This site on the protein component of ribonuclease P posed a mixed chemical problem: a binder had to cover a nonpolar patch and satisfy the backbone of an exposed β-strand edge, all amid positively charged lysines and arginines. The structures and binding effects described here were predicted by a model, and experiments might show otherwise.

Target sequence: MLPSPNRLRNKSDFARVLKNGKSKNSRFLSLRFIGNDCPFSRLGLLVSKKAFKKANQRNRIKRKLREALRANLSLIKPGQDIIFIARGGLEKNTLKETEATTFFLLEEAGLAKNNKQA

Starting minibinder, 72 residues: PSEEEQEFLFGLGMVILEEIGDEEPEKVEVEADFNDPEAEEEEDGDDWRTYTYTFTRDMLKATRARIKALAQ

Co-folded model of the target and the binder:
Amino acid sequence: MLPSPNRLRNKSDFARVLKNGKSKNSRFLSLRFIGNDCPFSRLGLLVSKKAFKKANQRNRIKRKLREALRANLSLIKPGQDIIFIARGGLEKNTLKETEATTFFLLEEAGLAKNNKQA
Amino acid sequence: PSEEEQEFLFGLGMVILEEIGDEEPEKVEVEADFNDPEAEEEEDGDDWRTYTYTFTRDMLKATRARIKALAQ
Repeated sequence: MLPSPNRLRNKSDFARVLKNGKSKNSRFLSLRFIGNDCPFSRLGLLVSKKAFKKANQRNRIKRKLREALRANLSLIKPGQDIIFIARGGLEKNTLKETEATTFFLLEEAGLAKNNKQA
Repeated sequence: PSEEEQEFLFGLGMVILEEIGDEEPEKVEVEADFNDPEAEEEEDGDDWRTYTYTFTRDMLKATRARIKALAQ
């Protein structure tokens, strides 16, 4: 469950990220991102019905992603709007694997805080 | 559709094209989740709203054309 300030709120914010943002991709997850004027990073999700045909499957994936993102939230730089896009195969990942994948993408995108990773 | 809606759909189309690659499906549906402060809470205690968008083959073609034009 993400805190309210850390959630994208409307279509215009989504559009700015999707249209003008940069992207990073991995096998099961992608992200797009752009800077914002907020003291917080704001997060959104996209899930394809082509990749995940059952509604309960999509809901479980979204829930797992939100939990993984909450676990990494303190490690995300402020001032970014970020959209995570679930790709086929993500449903097979555990919560821990999903946490690791989300953090890896954030690092590759330069969105992880520069507190040295041990 | 408003200018804001057109830009949102263009952004979604770009994401869809990355997913489907060279496939040419008749249509693709995507769920976008974002907060609506007046929306009712989801079953799992989250208050994200789920919005479903359908992209037809013609809409995907228009997205490809716009991407190509922007890339020169």

The binder's first helix lay across target F14, L18 and L46, while its first strand paired with the target backbone at L45, V47 and K49. Each mutant was made from, and compared with, the best design so far, called the template. All mutations were in the binder.

## Mutant 1: F8I/L12A/E29I

In the first helix, binder F8 rested against target K11 and F14, and binder L12 against target L18 and L46. Binder E29, in the first strand, held target K49 through a backbone hydrogen bond and a salt bridge. Predicted binding was essentially unchanged, and the starting design remained the template. I8 kept its partners and added target A15, A12 only grazed target L18, and I29 lost the salt bridge but kept the backbone bond. New contacts nearby, including binder A32 with target F14, may have offset the losses.

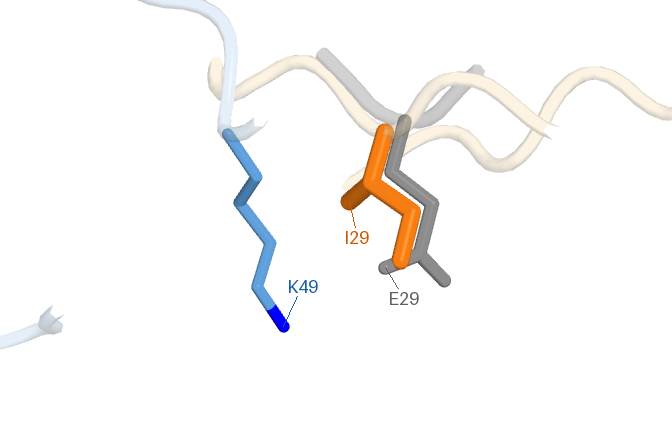
E29I beside target K49, with the old side chain in gray, the new one in orange and the target residue in blue. The close-ups each come from a single predicted structure, whose polar contacts are dashed; the description keeps to bonds found in a majority of the models.

## Mutant 2: F8Y/V28I/R66M

Binder F8 contacted target K11 and F14, first-strand V28 brushed target K50, and the binder's R66, in its second helix, sat near the like charge of target K19. This mutant was a poorer predicted binder. It could not be placed reliably on the target, so its contacts were unknown. A tyrosine hydroxyl may have been unwelcome beside nonpolar target F14, but none of the mutations was tested alone.

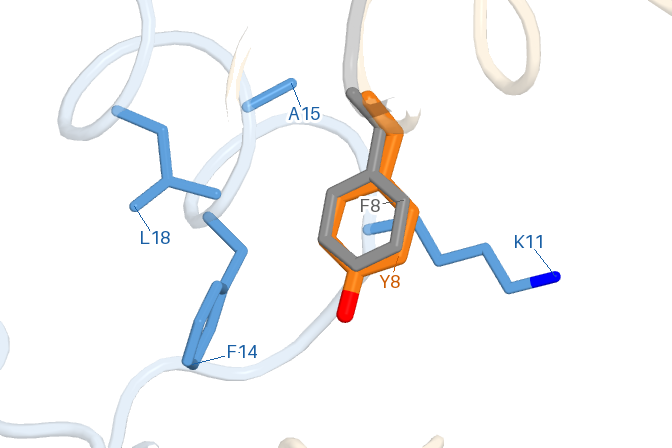
F8Y with target K11, F14, A15 and L18.

## Mutant 3: D33E

In the binder's first strand, D33 paired with the backbone of target L45 and formed salt bridges with target K62 and R66. Lengthening it made no appreciable difference to predicted binding, and the template stood. E33 preserved these interactions and also leaned on target L45, suggesting that the flexible basic side chains could accommodate either acid.

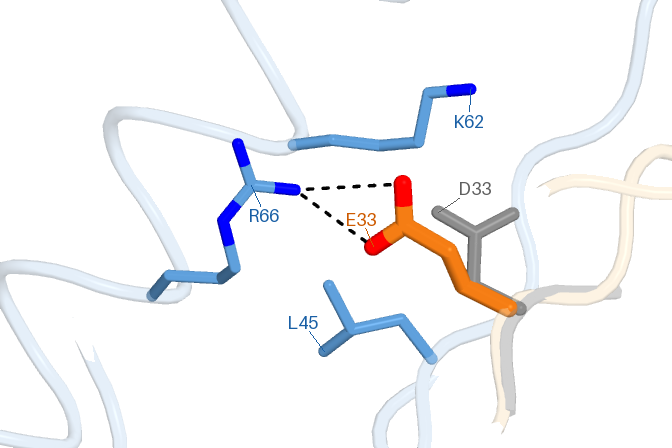
D33E with target L45, K62 and R66.

## Mutant 4: E5D/V30S/D44N

Binder E5, in the first helix, formed a salt bridge with target K11. Binder V30 lay in light contact with target L46 through K49, while the binder's loop residue D44 had no consistent partner. The result was a large predicted loss, with no dependable binding geometry. Serine may have weakened the pairing strand and put a polar group beside target L46, although the shorter acid at position 5 or the charge lost at 44 could also have contributed.

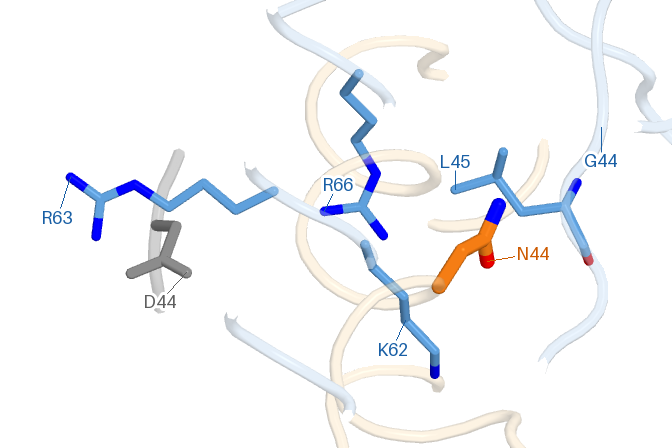
D44N, overlaid on the template's pose, with target G44, L45, K62, R63 and R66.

## Mutant 5: E23W/W48G/Y53D

The binder's loop residue E23 formed a salt bridge with target K50. In its second strand, W48 nestled among target L2, R7, L43, G44, L45 and R66, and Y53 met target K11. The mutant was predicted to bind more weakly, and its position on the target was uncertain. Removing the broad tryptophan ring was a plausible cause, though inseparable from the other two changes.

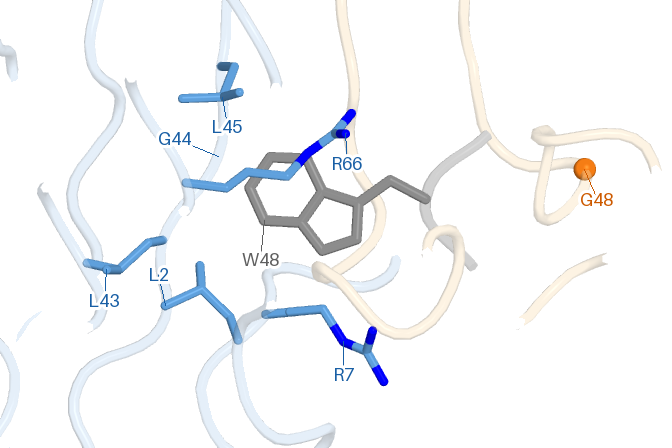
W48G, overlaid on the template's pose, with target L2, R7, L43, G44, L45 and R66.

## Mutant 6: D47N

Binder D47, in the loop before the second strand, formed a salt bridge with target R7. Replacing it with the neutral amide brought neither a predicted gain nor a loss, and the change was not kept. N47 made only glancing contact with that arginine, so the bridge apparently contributed little.

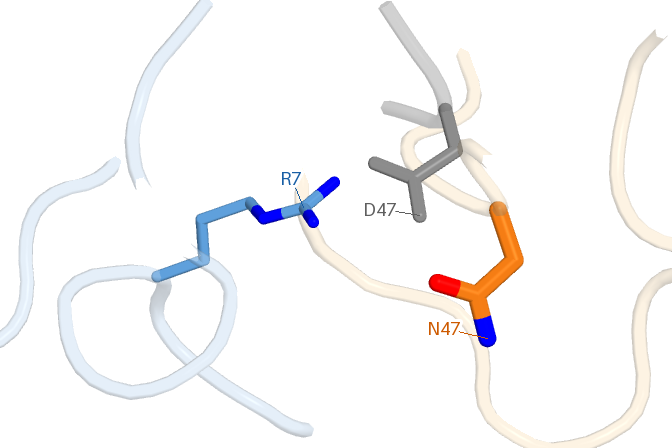
D47N beside target R7.

## Mutant 7: E31I

Binder E31, in the first strand, paired with the backbone of target V47, lay against target K49 and R58, and formed salt bridges with target R58 and K62. The mutant was predicted to bind about as well as the template, which was retained. I31 kept the backbone bond and the contact with target R58. Isoleucine's preference for strands may have compensated for the missing charge.

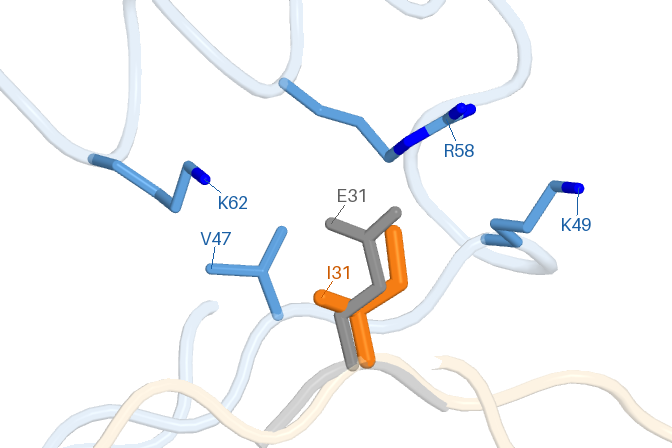
E31I with target V47, K49, R58 and K62.

## Mutant 8: E19K

From the first helix, binder E19 made a hydrogen bond to target S48. Reversing its charge left predicted binding much the same and was not adopted. The new lysine bonded to the backbone of target A86 instead, and neighboring helix contacts shifted. One polar interaction seemed to substitute for another.

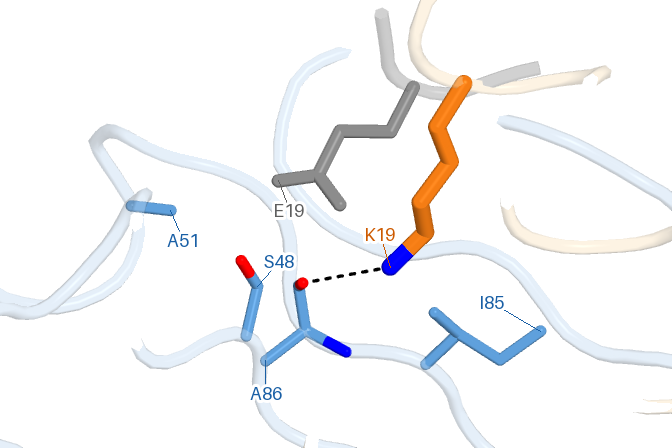
E19K with target S48, A51, I85 and A86.

## Mutant 9: D33V

This mutation removed the binder acid that bridged target K62 and R66, beside the backbone bond to target L45. The mutant was a better predicted binder and became the template. V33 kept the backbone bond and lay against target L45 and K62, while binder A32 gained contact with target F14. Glutamate had also reached target L45 without benefit, so the advantage probably came from valine's strand preference or the lower cost of burying an uncharged side chain.

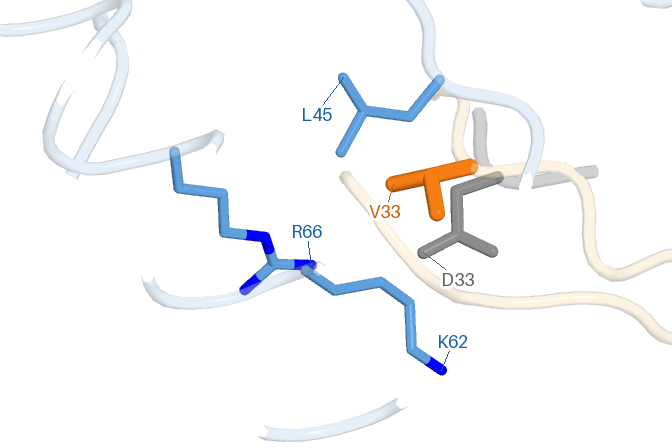
D33V with target L45, K62 and R66.

## Mutant 10: D47G

In the new template, binder D47 still formed its salt bridge with target R7. Predicted binding held level without the side chain, and the template was unchanged. G47 scarcely reached the arginine, while hydrogen bonds appeared from binder E4 to target S12 and binder Y53 to target K11. As with asparagine, the bridge appeared dispensable.

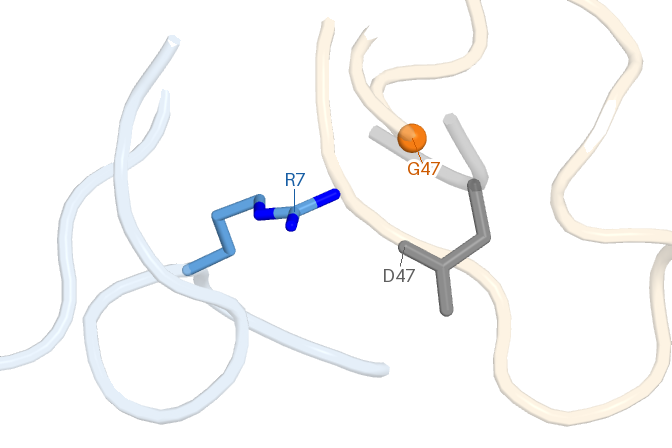
D47G beside target R7.

## Mutant 11: E31G

Binder E31 paired with the backbone of target V47, rested on target R58 and formed salt bridges with target R58 and K62. Glycine produced a predicted loss. Only the backbone bond survived at this position, and binder V30, F34 and W48 lost contacts with target L46, N10 and L43, respectively. Because isoleucine had been tolerated, a floppier strand and lost packing were likelier causes than lost charge alone.

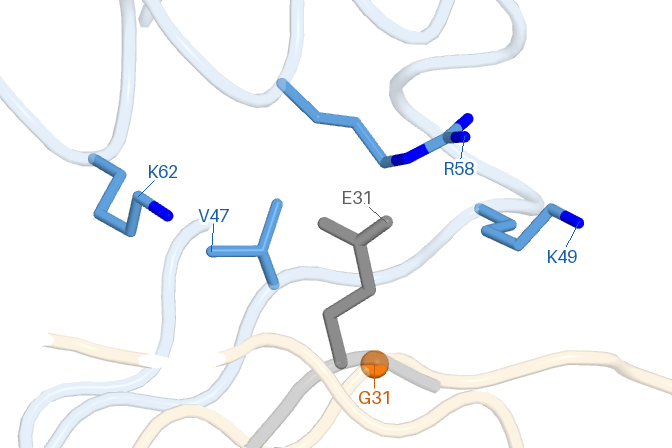
E31G with target V47, K49, R58 and K62.

## Mutant 12: V30I

Binder V30, in the pairing strand, now sat against target L46. With isoleucine there, the design was predicted to bind more tightly and was carried forward as the template. I30 touched the same leucine, so no new partner explained the gain. Its extra carbon may have filled the space better while preserving a β-branched shape suited to strands.

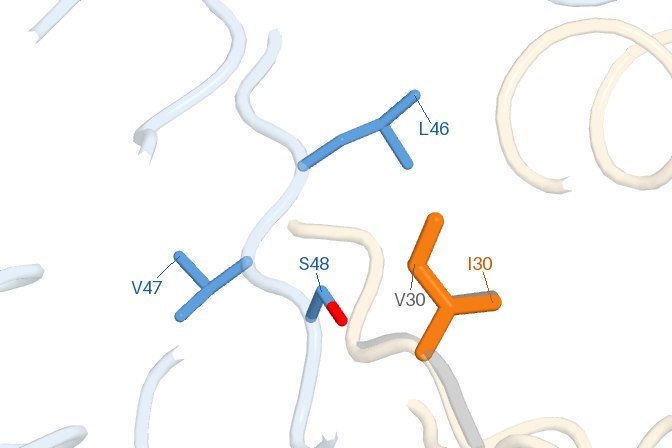
V30I with target L46, V47 and S48.

## Mutant 13: L12H

Binder L12 met the same target L46 from the first helix. The histidine mutant was a far poorer predicted binder, and no trustworthy placement emerged. Since alanine had been tolerated within mutant 1, the likely problem was forcing a polar ring into a nonpolar patch, more than losing the leucine.

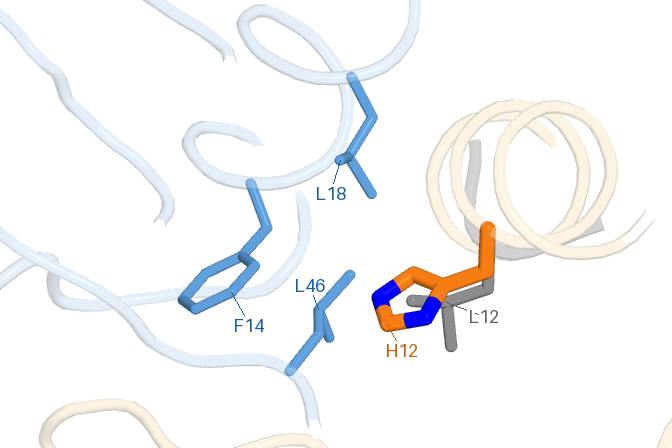
L12H with target F14, L18 and L46.

## Mutant 14: F10L/L12I/E23I

Binder F10 and L12 contacted target K19 and L46, respectively, and binder E23 formed a salt bridge with target K50. Together the mutations gave a predicted loss. L10 still met target K19, I12 touched target F14, L18 and L46, and I23 had no lasting partner. The lost bridge or isoleucine's weaker fit to a helix may have outweighed the wider contact, but the causes could not be separated.

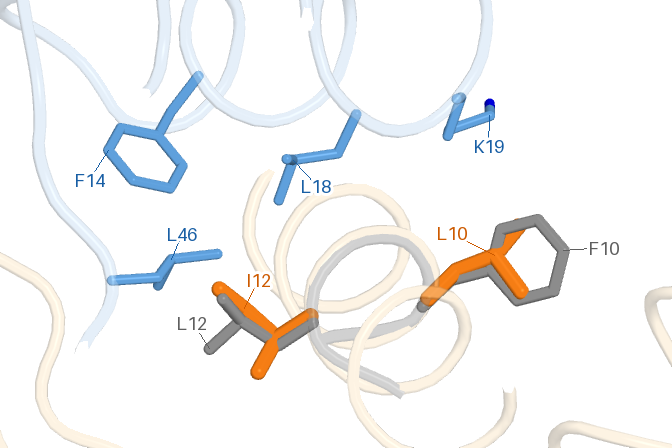
L12I and F10L with target F14, L18, K19 and L46.

## Mutant 15: E4M

Near the start of the first helix, binder E4 lay against target K11 and S12 and hydrogen-bonded to their backbone. Methionine gave a comparable predicted binder and was not retained. M4 kept the packing without the hydrogen bonds, and binder E19 gained a bond to the backbone of target A51. The lost bonds probably offered little advantage over bonds to water.

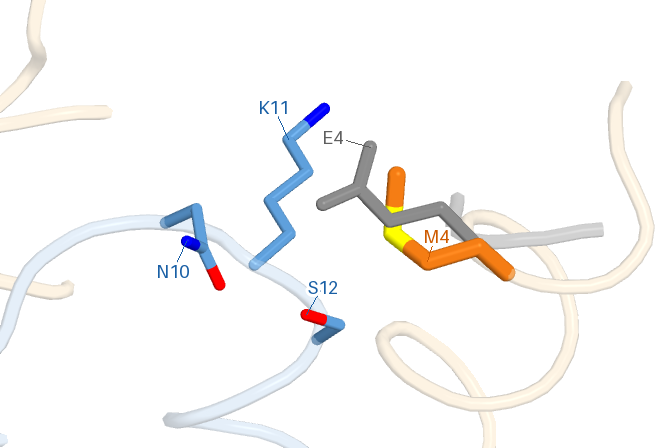
E4M with target N10, K11 and S12.

## Mutant 16: F34K/N35D/D47G

At the end of the first strand, binder F34 contacted target L8, N10, K11 and F14, while binder N35 paired with the backbone of target L8 and touched target R9. Binder D47 bridged to target R7. The combination was a predicted gain and became the template.

K34 retained only target F14, and G47 largely let go of target R7. D35, however, kept its backbone bond and formed salt bridges with target R7 and R9. Elsewhere, binder P37 and D46 gained contacts with target R9 and M1, and binder E18 lost its bridge to target R32. D47G alone had been neutral on an earlier template, which made the new acid an attractive explanation, but its effect was not isolated from that of F34K.

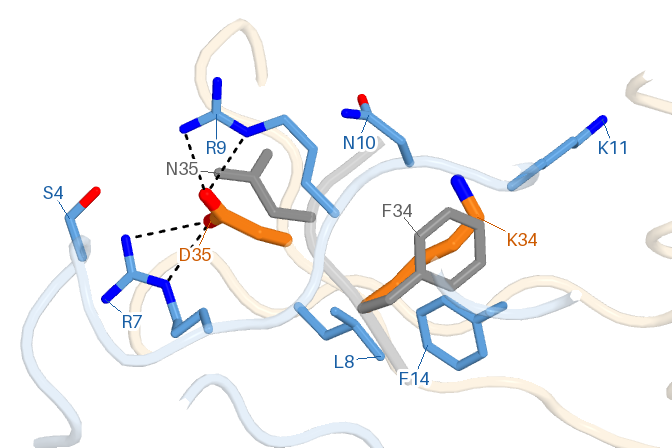
N35D and F34K with target S4, R7, L8, R9, N10, K11 and F14.

## The final design and the target's preferences

Mutant 16 was the best design overall. It carried V30I/D33V/F34K/N35D/D47G relative to the start, was predicted to bind far more tightly, and had a confidently modelled interface.

Final sequence: PSEEEQEFLFGLGMVILEEIGDEEPEKVEIEAVKDDPEAEEEEDGDGWRTYTYTFTRDMLKATRARIKALAQ

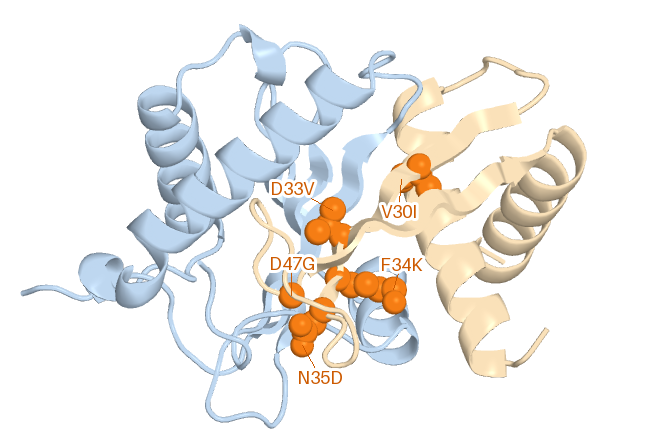
The final complex, with the target in pale blue, the binder in pale orange and side chains that differ from the start as orange spheres.

The predictions favored a binder strand whose positions 29, 31, 33 and 35 paired with the backbone of target K49, V47, L45 and L8. Along it, they preferred β-branched nonpolar residues at 30 and 33, with isoleucine against target L46 and valine against target L45. Position 31 accepted glutamate or isoleucine, and aspartate at 35, facing target R7 and R9, was favored in combination with binder K34 and G47. Binder F8, L12 and V15 covered the nonpolar patch, and binder W48 lay broadly against target L2, L43 and L45, although of these four only L12 was probed alone.

Despite the target's positive charge, the salt bridges from binder positions 31, 33 and 47 were each dispensable in the models. The predictions argued against glycine at 31 and a polar ring at 12 and, less certainly because other mutations accompanied them, against serine at 30 and removal of the tryptophan at 48.